Side-chain changes in a minibinder designed against a putative NHN endonuclease

Target, a putative NHN endonuclease: MRVRKAKEWSDELKDEIRRRYRHERGILIHKTNSKASRTTKEGQFYKVGDIVKVSKVTAGHLKVSFSFEGKQYFELVHRIVFFLEHGYCPPVIDHIDGNPENNDPPNLREATQKQNTQNMRRNNQTKTSNFKGVHYNSRSGKWVAQIRDNEGNKVYIGQFDLEIDAAIVYNDYAYKYHGEFAVFNVI

Starting design, a 67-residue minibinder: MEEERIARLAGILKRIVESYQDLYHKYMDAGNPEKYKFYSRKWVHYLQLKVQLKRGEITIEEVLERL

In silico complex, binder last:
Amino acid sequence: MRVRKAKEWSDELKDEIRRRYRHERGILIHKTNSKASRTTKEGQFYKVGDIVKVSKVTAGHLKVSFSFEGKQYFELVHRIVFFLEHGYCPPVIDHIDGNPENNDPPNLREATQKQNTQNMRRNNQTKTSNFKGVHYNSRSGKWVAQIRDNEGNKVYIGQFDLEIDAAIVYNDYAYKYHGEFAVFNVI
Amino acid sequence: MEEERIARLAGILKRIVESYQDLYHKYMDAGNPEKYKFYSRKWVHYLQLKVQLKRGEITIEEVLERL
Repeated sequence: MRVRKAKEWSDELKDEIRRRYRHERGILIHKTNSKASRTTKEGQFYKVGDIVKVSKVTAGHLKVSFSFEGKQYFELVHRIVFFLEHGYCPPVIDHIDGNPENNDPPNLREATQKQNTQNMRRNNQTKTSNFKGVHYNSRSGKWVAQIRDNEGNKVYIGQFDLEIDAAIVYNDYAYKYHGEFAVFNVI
Repeated sequence: MEEERIARLAGILKRIVESYQDLYHKYMDAGNPEKYKFYSRKWVHYLQLKVQLKRGEITIEEVLERL
């Protein structure tokens, strides 16, 4: 059950991350000075208060690297930011606006890999809502919630005056039809 | 055993989810959107935490830090 958690941080690594970094609206800031003796490159020096140097990985996410206890670590910036804000680091963190460089904490949400994939696909099409199973009906002026059942058939849930209520009730039906492994809207 | 500790913590999370679901339904029936929105967010949050624990995607310690 714990196999794919190879990215889980030890308590020691979590403490090191807290020791090294803080953030301002998702921009990492050094809390420590660089060590003078181990550096091989000029660009690796930093002081308390400096913006942490980041680089990009596949899909545009930002990463940092650092050495700790003789090992080199490569960690995603949005994972560090989420951890600093919430005290834990889930295996998948979604960028709500779809921009992997926007690591401002309000733009980060915990997600399963299935939820993250579905969110990205929905955001790229003719959508009127960022909530799963929710769209705006311009004729009625209301928000529609619908869901696919266990057999793949569309089931109409209802129409709502508020978008958030459609999303909330969608979650009820998602739990009813798909159980605890359903993909839920973040309310 | 680790598996037994996971099962016990998942059982605790299940009870938390059910408690928040009960509160959510109560305030849904009462027409109190500030409360049913809050309790909806809570039951989903803890359910997802339970699922992640059972899948091995987070540790027992990480869950305990969030309780």

All structures and binding outcomes here come from computation, not experiment.

1. The V51->I change is predicted to compromise affinity for the target. In the binder's second helix, both valine and the larger isoleucine lie against target E180. The pose shifts, however: binder H25 and R55 gain hydrogen bonds, while K50 loses its salt bridge to E180, and K37 and W43 lose contact with target I187 and F184, respectively. These losses may outweigh the gains, and the starting design remains the current lead.

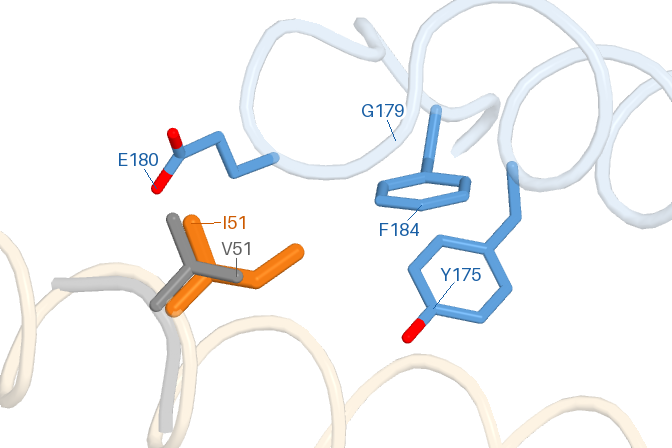
V51->I near target Y175, E180 and F184, with the old binder laid onto the new pose, the old side chain gray, the new one orange and target residues blue. The close-ups each come from a single predicted structure, whose polar contacts are dashed; the text goes by what most predictions agree on, which may be fewer bonds.

2. Within the binder, K50->V sharply decreases predicted affinity. The second-helix lysine forms a salt bridge with target E180, whereas the valine variant cannot be placed on the target with confidence. Valine's branched side chain is poorly suited to helices, which may contribute, but the cause is uncertain. K50 stays.

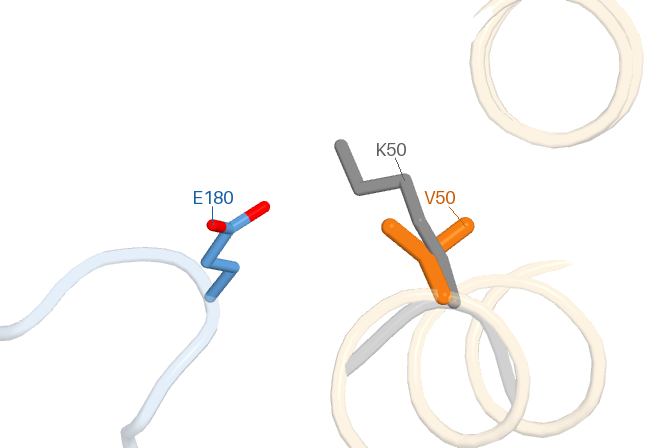
K50->V near target E180, with the variant laid onto the earlier pose.

3. The K37->R variant is predicted to be a stronger binder than the current lead, and replaces it. In the second helix, lysine rests against target I168 and I187. Arginine keeps the I168 contact and forms a salt bridge with target D165, plausibly through its longer reach and broad charged tip. As the pose shifts, binder H25 gains a hydrogen bond to target D172, which may also help, and binder Y36 leaves I168.

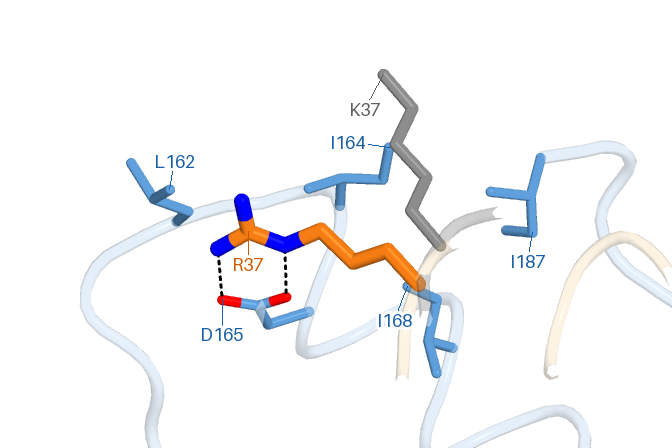
K37->R with target D165, I168 and I187.

4. The S40->W change severely compromises predicted affinity and is discarded. The small serine, in the binder's second helix, sits against target I168. With tryptophan, no reliable binding pose emerges, suggesting that there is too little room for its double ring.

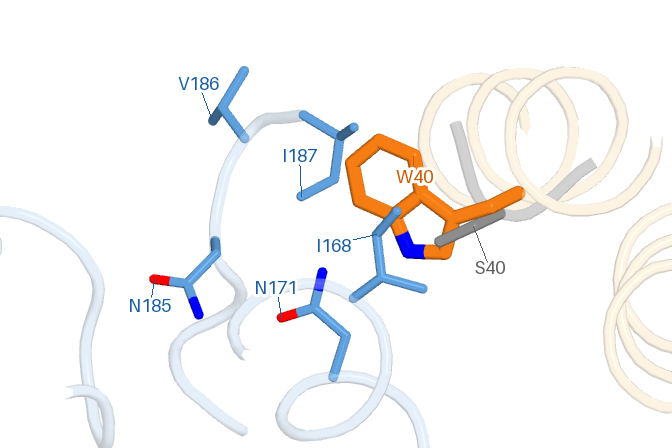
S40->W near target I168, N171 and I187, with the variant laid onto the earlier pose.

5. Within the binder, K50->A leaves predicted affinity essentially unaltered, and the current lead keeps its lysine. Alanine gives up the salt bridge to target E180 and makes no lasting contact in its place. The bridge therefore seems dispensable, perhaps because binder K54 also pairs with E180. The earlier result with valine more likely reflects valine itself than the missing charge.

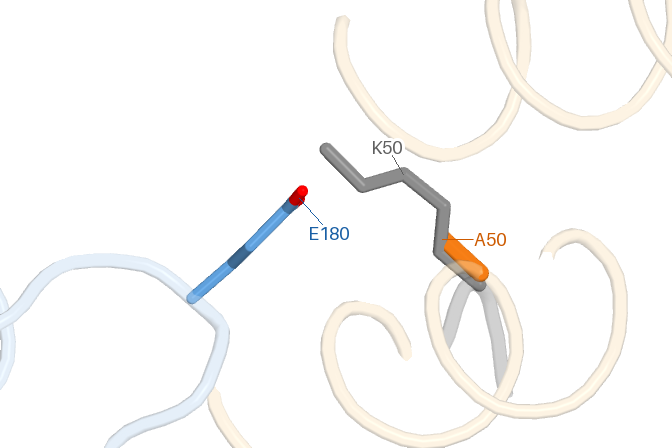
K50->A beside target E180.

6. The N32->D + V44->M variant is modelled as a stronger binder and becomes the current lead. Binder position 32, in a loop, has no stable target contact with either residue. In the second helix, V44 touches target N171, while the longer, flexible methionine also reaches the ring of F184; binder W43 meanwhile loses both of these contacts. Better nonpolar packing by M44 is a plausible explanation, although the two changes are not tested separately.

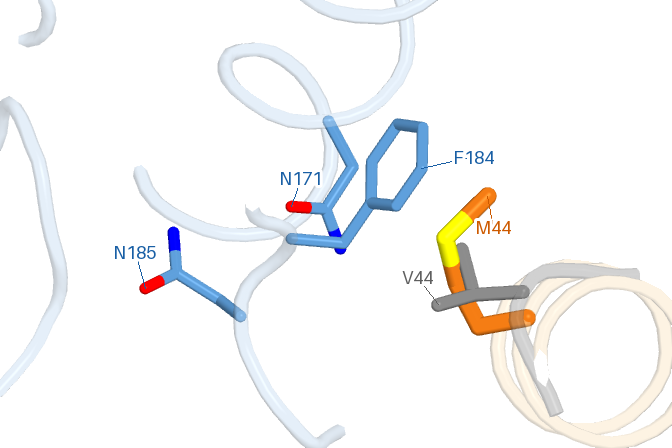
V44->M with target N171 and F184, the old binder laid onto the new pose.

7. The M28->V + M44->Q changes are predicted to compromise affinity heavily, and neither is kept. Binder M28, in the first helix, only grazes target V169, whereas M44 lies against N171 and F184. The variant has no dependable pose. Glutamine resembles methionine in length, but its polar amide may suit the F184 ring poorly; valine could also disturb the first helix.

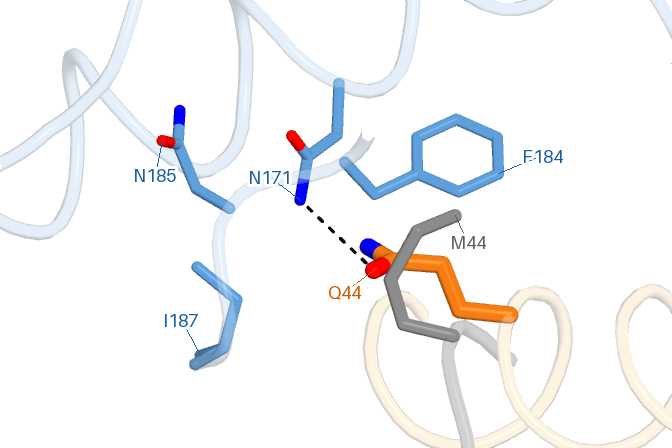
M44->Q near target N171, F184 and I187.

8. Within the binder, Y36->E greatly decreases computed affinity, so tyrosine is retained. From the second helix, Y36 both leans on target D165 and forms a hydrogen bond with it. Glutamate does neither, merely brushing target V169 in a shifted pose. Losing the ring and hydroxyl while bringing negative charge toward an aspartate probably accounts for the decline.

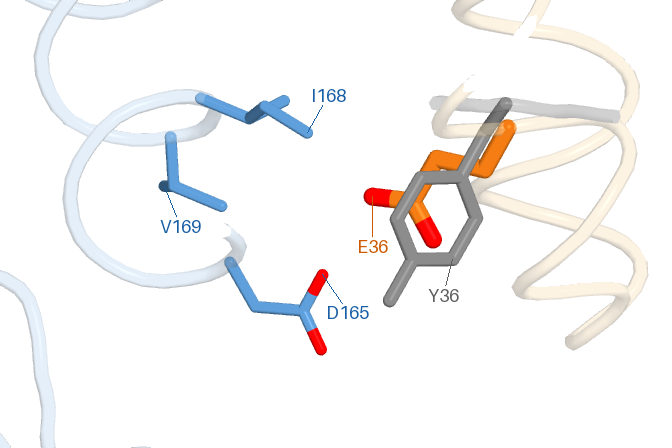
Y36->E with target D165, I168 and V169.

9. The D22->E + S40->A variant is expected to bind more strongly than the current lead, and both changes are carried forward. Binder position 22, in the first helix, makes no steady target contact before or after. Alanine at 40 meets target I168 as serine does, and binder M44 now also reaches target I187. A small, nonpolar, helix-favoring residue may fit better against isoleucine, though a contribution from E22 cannot be excluded.

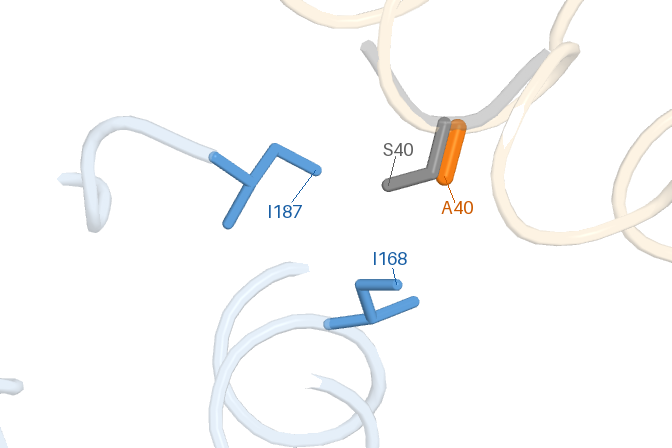
S40->A with target I168 and I187.

10. The A30->L + Q52->A changes are predicted to spare affinity, and the current lead stands. These binder positions lie in the first and second helices, respectively, and neither engages the target consistently with its old or new side chain, which fits the neutral result.

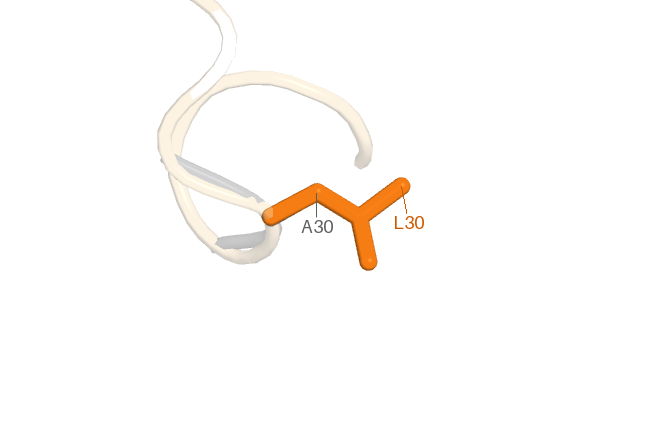
A30->L, with no target residue close enough to be drawn.

11. Within the binder, A40->S + M44->V decreases predicted affinity and is not adopted. Both changes restore starting residues. Serine still touches target I168, and valine keeps N171 and F184 but lacks methionine's contact with I187. The pose shifts, and binder W43 regains N171. The result supports A40 and M44 as a pair without showing which matters more.

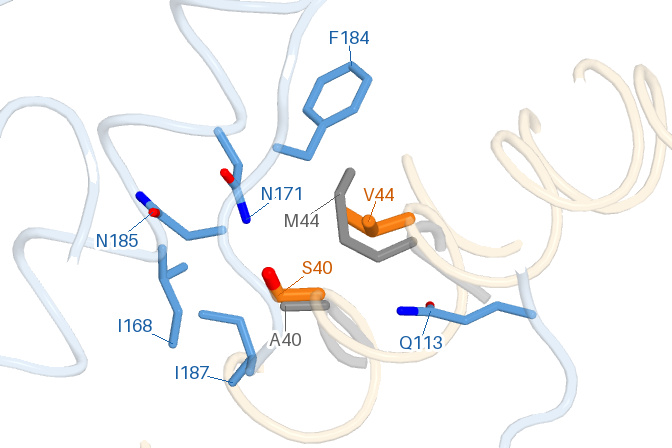
A40->S + M44->V near target I168, N171, F184 and I187, with the old binder laid onto the new pose.

12. The R37->H variant is predicted to be a far weaker binder than the current lead, so arginine stays. R37 pairs with target D165 and lies along I168; with histidine, no credible pose is found. Shorter and mostly uncharged, histidine probably cannot replace a long, positive side chain here.

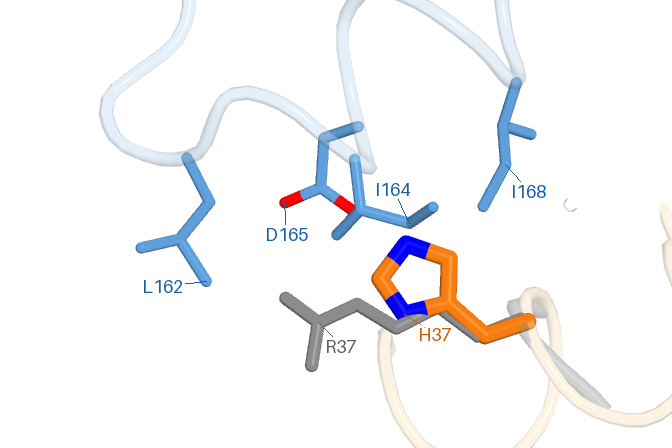
R37->H near target D165 and I168, with the variant laid onto the earlier pose.

13. The H25->K + K54->R changes compromise modelled affinity, and both are dropped. In the binder's first helix, H25 contacts target D172 and forms a hydrogen bond with it, whereas lysine finds no steady partner. In the second helix, arginine scarcely reaches target E180, with which K54 forms a salt bridge. Binder Y24 gains a hydrogen bond to D172, apparently too little compensation. Either loss could be responsible, and positive charge alone does not secure these contacts.

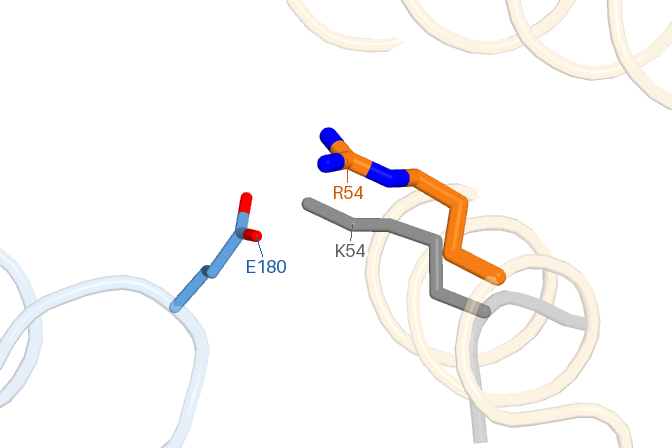
K54->R beside target E180.

14. Within the binder, Q21->A + L47->S markedly decreases predicted affinity and is set aside. Q21, in the first helix, has only a marginal contact with target Y175, which alanine loses. L47, in the second, nestles against target Y175, E180 and F184, while serine retains only F184. Binder V51 and R55 also lose their respective contacts with E180 and F181. Removing leucine's nonpolar bulk is the likelier cause, though it is not isolated.

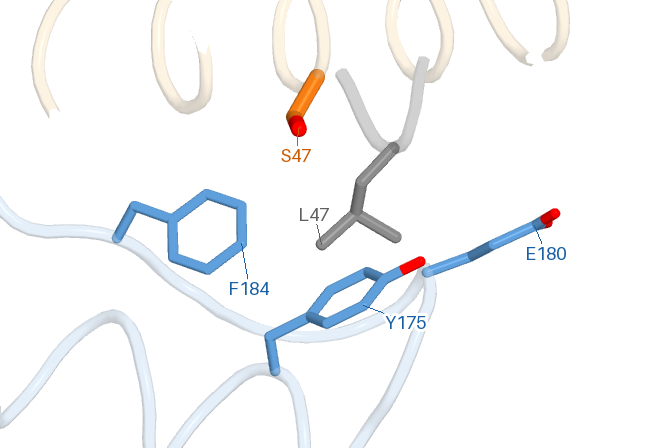
L47->S with target Y175, E180 and F184.

15. The R37->F + R41->E variant is computed to bind far more weakly, leaving the current lead in place. Binder R37 supplies the salt bridge to target D165, and R41, one helical turn along, rests on target I187 and forms a hydrogen bond with its backbone. The variant yields no trustworthy pose. Neither replacement can reproduce these polar interactions, and either or both may be the cause.

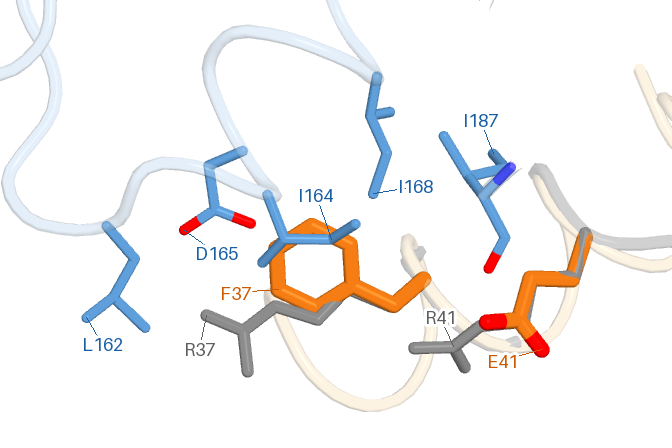
R37->F + R41->E near target D165, I168 and I187, with the variant laid onto the earlier pose.

16. The K54->E change is predicted to compromise affinity, and lysine is kept. The salt bridge from binder K54 to target E180 gives way to two negative charges close together. Lost attraction and added repulsion probably both contribute.

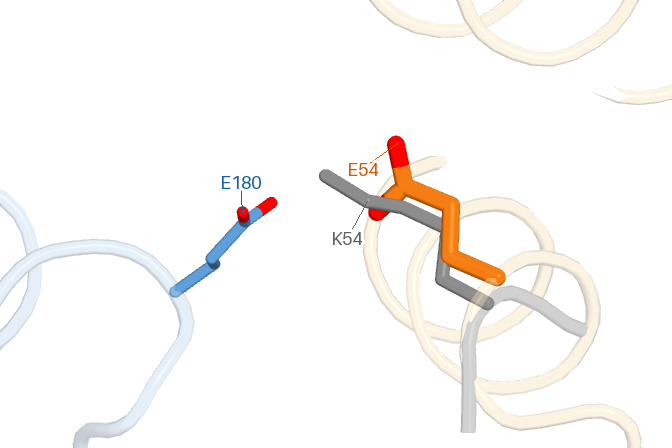
K54->E beside target E180.

17. Within the binder, Q21->V + R41->M decreases expected affinity and is not carried forward. Valine loses glutamine's faint contact with target Y175. Methionine still lies against target I187 but lacks arginine's hydrogen bond to its backbone, while binder W43 gains contact with target N171. The missing bond may explain the decline, although valine in the first helix could share responsibility.

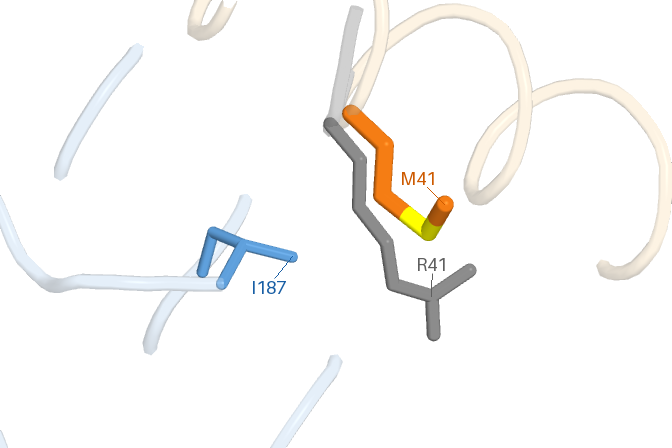
R41->M with target I187.

The best design overall is variant 9, which carries D22->E + N32->D + K37->R + S40->A + V44->M. It has a confidently modelled interface and is predicted to bind far better than the starting design.

Final design: MEEERIARLAGILKRIVESYQELYHKYMDAGDPEKYRFYARKWMHYLQLKVQLKRGEITIEEVLERL

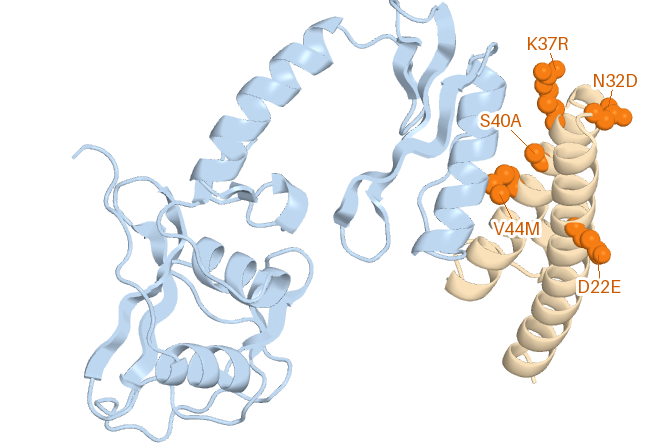
The final complex, with the target pale blue, the binder pale orange and side chains that differ from the start as orange spheres.

For this target, the predictions favor a binder with a nonpolar center flanked by polar partners for acidic residues. The center lies mainly on the binder's second helix: a small residue such as A40 against target I168, a long nonpolar one such as M44 across N171, F184 and I187, and L47 against Y175, E180 and F184. Binder Y24 and W43 add aromatic packing around target D172.

Around this center, the favored residues are Y36 and R37 for target D165, H25 for D172, R41 for the backbone of I187, and K54 for E180, with valine preferred to isoleucine at nearby position 51. The evidence for binder positions 25, 41, 44 and 47, and for alanine at 40, comes from paired changes and is less direct. Binder position 50 tolerates alanine, and 30 and 52 appear permissive. The predictions argue against bulk at binder position 40, valine at 50, histidine at 37, negative charge facing target D165 or E180, and probably polar side chains at binder positions 44 and 47.